The target was a DUF1425 domain-containing protein from Campylobacterales.

Target sequence: MPITKSLTPLYAAGILLVLMSGCASKVDIIGEERVEINHHKSFQEGAFLKVVAELENDDNDETEGFVYQIEWYDKNGIIKDTTPWKPITIHKNQKVQIVEMSSVPDVVDYKIIVSVPEK

Starting minibinder sequence: PPSPFPEGKTPEEREADYRQGMEIAKEYPELLEEYKAMQLEHLEAFIEELEDEELIRRMRELYEEVKAAQ

Co-folded model of the target and the binder:
């Protein structure tokens, strides 16, 4: 009875293609994890890149204040510009939408940096 | 510790890039008001962090140019 049980095929096979999901994190949260970025996307408007993101206060006990910044990247993955650090306040259990647009052309990618101070 | 960001961009280079962006934005009338509003906010924040009086003066000129752009 040869092999009715050796059915562990082939998971392993062609995995080479998985390489780069390109889904590298576009969000970096510095400090305490009291803020979450639920959704974010970008689109080109004219010569500029625009980013929209939804931030949520994960602290259900109090209003949170923190700062955020967007890094703008060129086609080679080099930072070309940033927004200033901008303050934002989110009340407990609430969400806020932020919208940012690059000030310079030739930006094709972004990263959202959030800095949450320790209490 | 080197500047984490942006690498190699001085306030002077930022000013020049913003001037270029403003001229390009004028070619997109439907974006111009949104561009102006956002860049004025950004310029004001950047200016508050500058200490060089000449740079501050030039960035304030840029601020007024963006504000007046049509």
């Amino acid at each position: 009875m040869p092999i009715t049980k050796s059915l562990t095929p082939l998971y392993a096979a062609g995995i080479l293609l998985v390489l780069m999901s390109g889904c590298a994190s576009k969000v970096d949260i510095i400090g305490e994890e009291r803020v979450e970025i639920n959704h974010h996307k970008s689109f080109q408007e004219g010569a500029f890149l625009k980013v929209v993101a939804e931030l949520e206060n994960d602290d259900n006990d109090e209003t949170e204040g923190f700062v955020y910044q967007i890094e703008w990247y060129d086609k080679n993955g080099i930072i070309k510009d940033t927004t200033p650090w901008k303050p934002i306040t989110i009340h407990k259990n609430q969400k806020v939408q932020i919208v940012e647009m690059s000030s310079v052309p030739d930006v094709v990618d972004y990263k959202i940096i959030v800095s949450v101070p320790e209490k | 510790p080197p500047s984490p960001f942006p690498e190699g961009k001085t306030p002077e280079e930022r000013e020049a890039d913003y001037r270029q962006g403003m001229e390009i934005a004028k070619e997109y009338p439907e974006l111009l008001e949104e561009y102006k509003a956002m860049q004025l906010e950004h310029l004001e924040a950047f200016i508050e962090e500058l200490e060089d009086e000449e740079l501050i003066r030039r960035m304030r000129e840029l601020y007024e140019e963006v504000k007046a752009a049509q």

All structures and binding effects described here were computed, and none was measured.

## Positions 21 and 41

We begin with G to H at position 21, in the binder's first helix, and E to L at position 41, in its second. This variant ranked far worse than the start and could not be placed reliably on the target. G21 had grazed the target's F48 and S103, while E41 had formed a salt bridge with its K86. Crowding, a lost charge pair or both may have hurt.

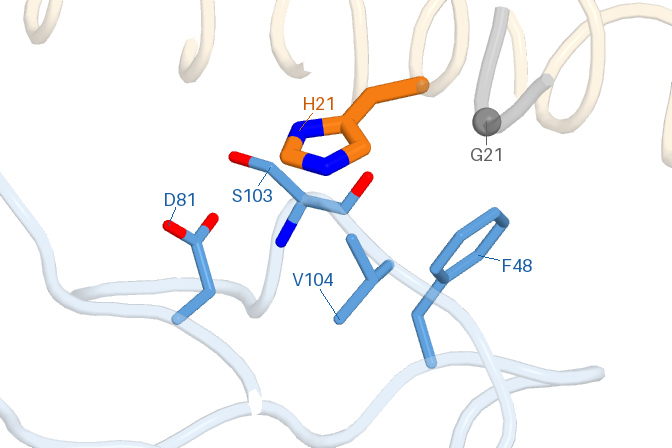
G to H at position 21, with the old side chain gray, the new one orange, and target F48, D81, S103 and V104 blue. The close-ups each come from a single predicted structure, whose polar contacts are dashed; the text goes by what most predictions agree on, which may be fewer bonds.

## Positions 5 and 46

F to Q at loop position 5, with F to L at position 46 in the second helix, was predicted to diminish binding sharply. F5 had only brushed target T82, whereas F46 had rested against target T83 and P84. Neither replacement held a lasting contact.

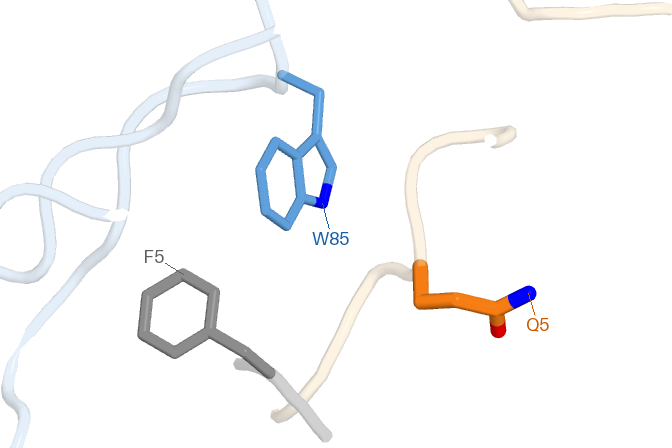
F to Q at position 5 near target W85, with the old binder overlaid on the new pose.

## Positions 34 and 46

Pairing E to M at position 34 with F to L at position 46, both in the second helix, ranked far worse. No dependable binding geometry emerged. The edits removed both the charge that had paired with target K50 and the ring that had covered target T83 and P84.

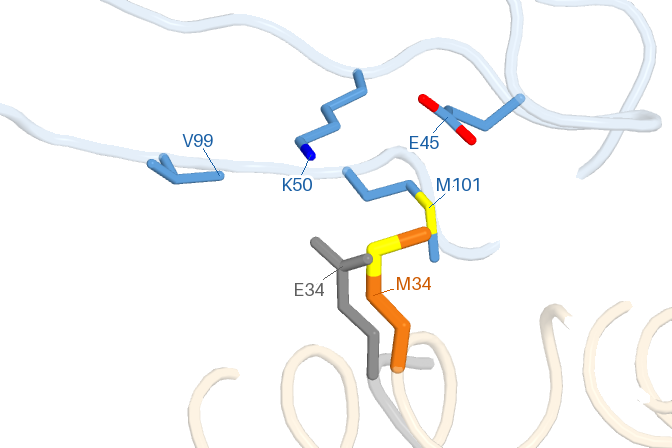
E to M at position 34, with target E45, K50, V99 and M101.

## Position 38

M to N at position 38, midway along the second helix, was expected to give a weaker binder. Methionine had lain against target E100 and M101. Asparagine kept the M101 contact and added a hydrogen bond to that backbone, which apparently did not repay the loss of a longer, nonpolar side chain.

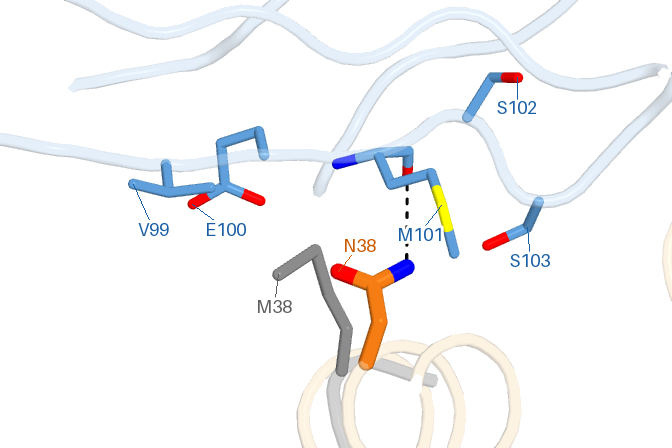
M to N at position 38, beside target V99 through S103.

## Positions 18 and 35

Next came an edit in each helix, Y to F at position 18 and Y to E at position 35. They were predicted to be strongly deleterious, leaving the binder's placement uncertain. Y18 had touched target D81 and S103. Y35 had nestled among target F48, M101 and S103, hydrogen bonding to the serine's backbone, and a carboxylate probably suited that largely nonpolar patch poorly.

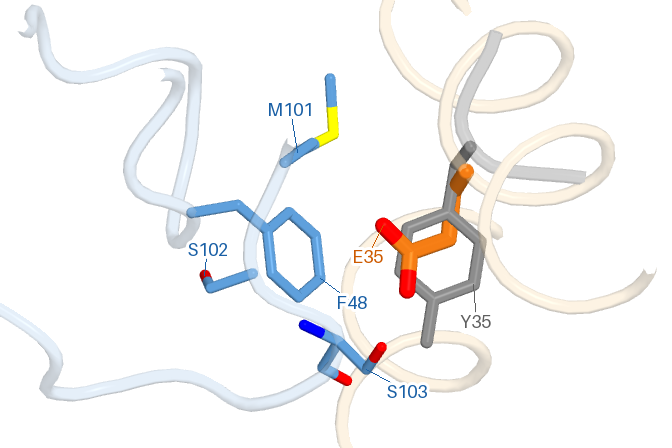
Y to E at position 35, overlaid on the earlier pose, with target F48 and M101 through S103.

## Position 38 again

With M to F at position 38, the design ranked far worse. It had no convincing bound arrangement. Phenylalanine is nonpolar too, so the fit against target E100 and M101 likely depended on methionine's slim, flexible shape.

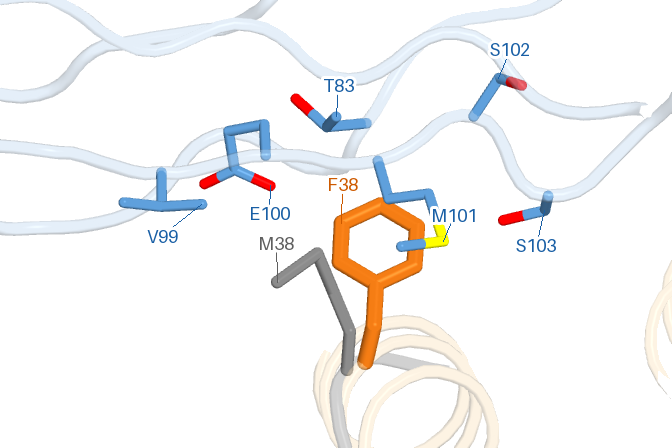
M to F at position 38, overlaid on the earlier pose, with target T83 and V99 through S103.

## Position 34

E to L at position 34, on its own, was predicted to diminish binding greatly, and the complex was poorly defined. Glutamate had touched target M101 and paired with target K50 while sitting near the target's like-charged E45. The attraction seemingly mattered more than the repulsion.

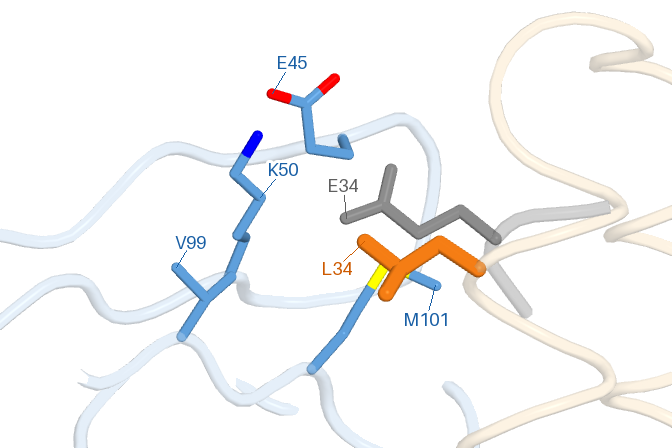
E to L at position 34, with target E45, K50, V99 and M101.

## Positions 17 and 34

A much weaker binder was expected from D to K at position 17, in the first helix, plus E to S at position 34. This variant found no reliable placement. D17 had leaned on target V104, but the effect of reversing its charge could not be separated from that of removing the partner of target K50.

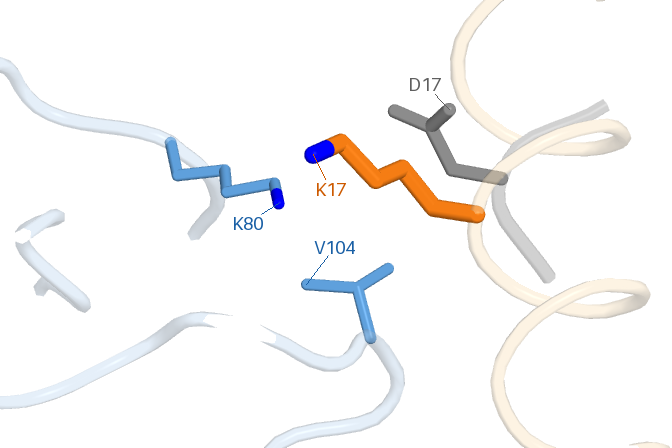
D to K at position 17, overlaid on the earlier pose, with target K80 and V104.

## Positions 14 and 31

R to L at position 14 in the first helix, with L to F at position 31 in the second, ranked far worse. F31 kept leucine's contact with target E45 and added G46, but L14 gave up arginine's salt bridge to target D81. Binder K9 also lost its hydrogen bond to the backbone of target K80, and binder Y18 left target S103, suggesting that this side of the interface had loosened.

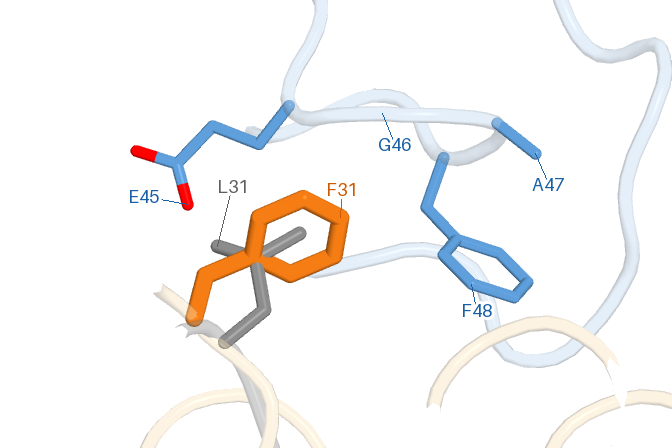
L to F at position 31, beside target E45 through F48.

## Positions 42 and 46

Two second-helix edits, H to Q at position 42 and F to I at position 46, were predicted to be highly deleterious. Histidine had contacted target T83 and P84 and hydrogen bonded to E100. Glutamine kept P84 but bonded to target D81 instead. Isoleucine lost phenylalanine's hold on target T83 and P84, perhaps for lack of reach.

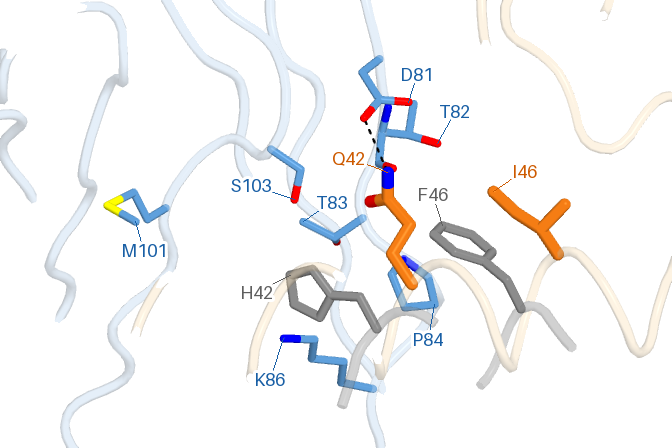
H to Q at position 42 and F to I at position 46, with target residues including D81, T83, P84 and K86.

## Position 34 again

E to P at position 34 ranked far worse, so the starting sequence remained the best design so far. Proline only skimmed target M101 and offered no charge to target K50. Lacking a backbone amide hydrogen, it may also have disturbed the helix.

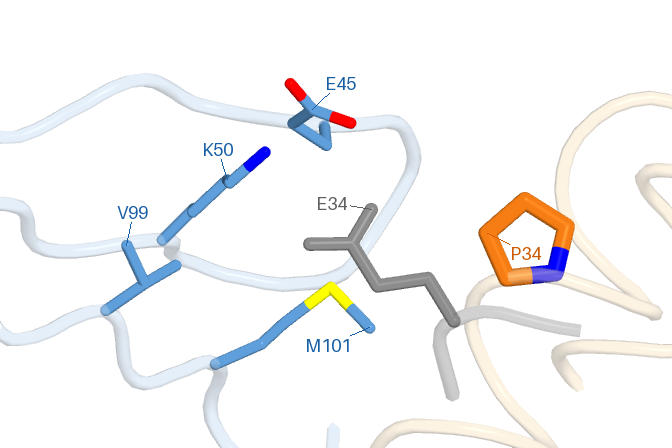
E to P at position 34, with target E45, K50, V99 and M101.

## Position 5

F to G at position 5 was predicted to boost binding, and this variant became the best design so far. A faint contact with target T82 gave way to a faint one with target I79, which hardly explains the gain. Glycine may have let the loop settle more comfortably.

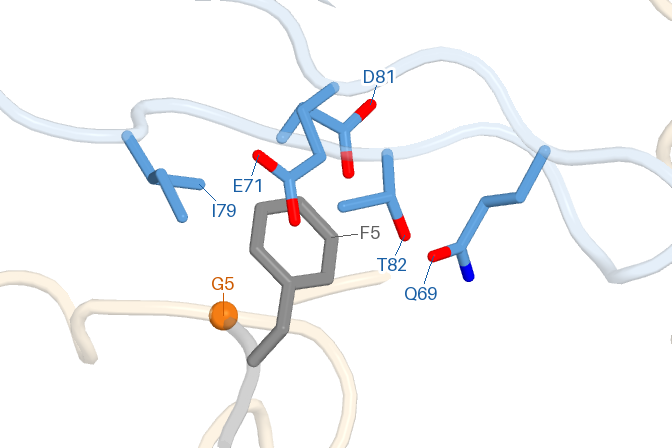
F to G at position 5, with target Q69, E71, I79, D81 and T82.

## Position 28

On that new background, Y to H at position 28, in the loop between the helices, was expected to make a far weaker binder. Histidine did not maintain tyrosine's contacts with target G46 and A47, and binder P6 came away from target T82. Those losses alone did not establish why the drop was so large.

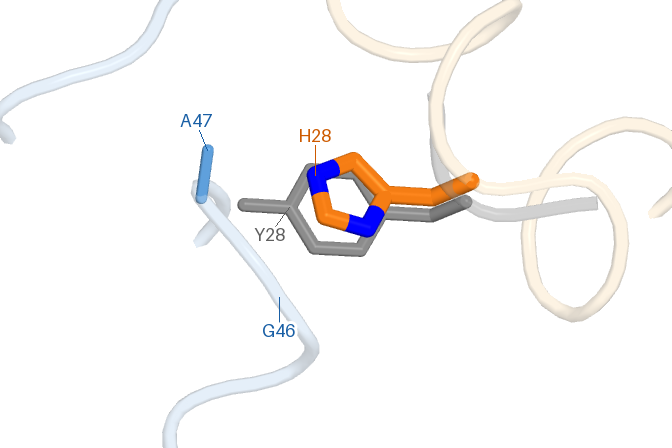
Y to H at position 28, with target G46 and A47.

## Positions 35 and 39

Y to K at position 35 and Q to N at position 39, a helical turn apart, were predicted to diminish binding severely. The binder's position became uncertain. Q39 had by now only grazed target S103, so losing the tyrosine ring against target F48 and M101 seemed the likelier cause, though neither edit was tested alone.

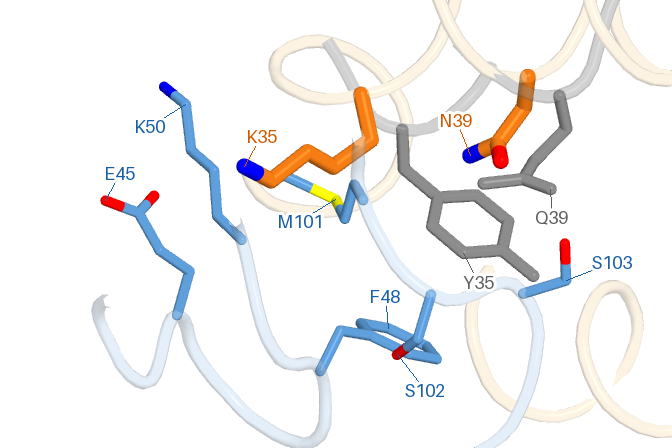
Y to K at position 35 and Q to N at position 39, overlaid on the earlier pose, with target residues including F48, M101 and S103.

## Positions 5 and 31

The variant with G to Y at position 5 and L to H at position 31 ranked far worse and yielded no trustworthy complex. It restored bulk where glycine had brushed target I79, and put a polar ring where leucine had met target E45. Either could have been costly.

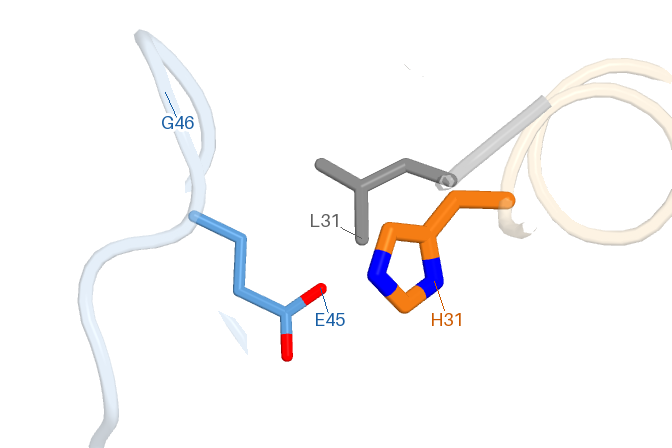
L to H at position 31, with target E45 and G46.

## Positions 28 and 42

Y to V at position 28, together with H to N at position 42, was predicted to be very deleterious. The old rings had rested on target G46 and A47, and on target T83 and P84, respectively. Without a reliable placement, the roles of their smaller replacements stayed unclear.

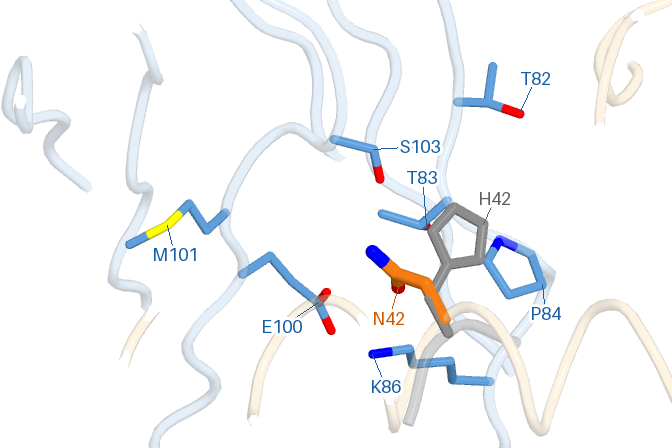
H to N at position 42, overlaid on the earlier pose, with target residues including T83, P84, K86 and E100.

## Positions 28 and 39

Y to N at position 28, together with Q to R at position 39, was expected to give a stronger binder, and both edits were carried forward. Asparagine let go of target G46 and A47, so those contacts were not indispensable. Where glutamine had grazed target S103, arginine lay against it and hydrogen bonded to the backbone of target M101. Binder K9 and F46 also gained packing against target D81 and T83, respectively. Arginine's reach plausibly helped, but the gain belonged to the pair.

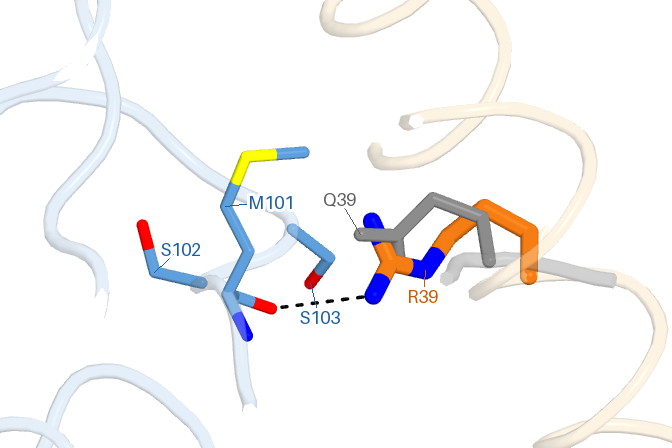
Q to R at position 39, with target M101, S102 and S103.

## Positions 7 and 42

E to D at loop position 7, with H to E at position 42, ranked better than the best design so far, and both edits were kept. E7 had touched target T82 near the like-charged E71, whereas D7 made a backbone hydrogen bond to T82 and touched target P84. E42 traded histidine's hydrogen bond to target E100 for a salt bridge with target K86, though E100's negative charge stayed close.

The binder also shifted, bringing its P4 onto target W85 and its R39 into a hydrogen bond with the backbone of target S102, while its Q20 left target P105. Better charge pairing, the reseated loop or both may have contributed.

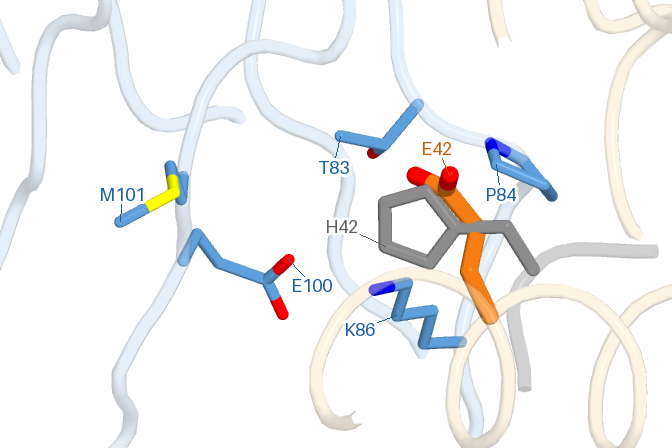
H to E at position 42, with target T83, P84, K86, E100 and M101.

## What the target wanted

That variant was the best overall and ranked far better than the start. It carried G5, D7, N28, R39 and E42, and its interface was predicted with confidence.

Final sequence: PPSPGPDGKTPEEREADYRQGMEIAKENPELLEEYKAMRLEELEAFIEELEDEELIRRMRELYEEVKAAQ

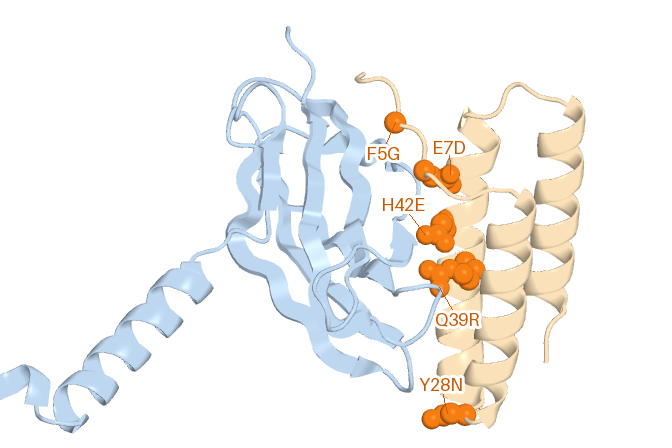
The final complex, with the target pale blue, the binder pale orange, and side chains that differ from the start as orange spheres.

The predictions favored a nonpolar center, with binder I24, L31 and an aromatic Y35 around target F48, and a flexible M38 along target V99 to M101. Around it they favored complementary charges: binder E34 with target K50, binder E41 and E42 with target K86, and binder K9 with target D81. The best design also offered a long hydrogen bond donor at position 39, a ring at 46 against target P84, and a glycine at 5 whose backbone bonded to target W85.

The predictions disfavored removing the acid at position 34, and placing a short polar side chain or a rigid ring at 38. Charged residues at 35 and aliphatic ones at 46 also fared poorly, though that evidence, like the support for R39 and E42, came only from paired edits.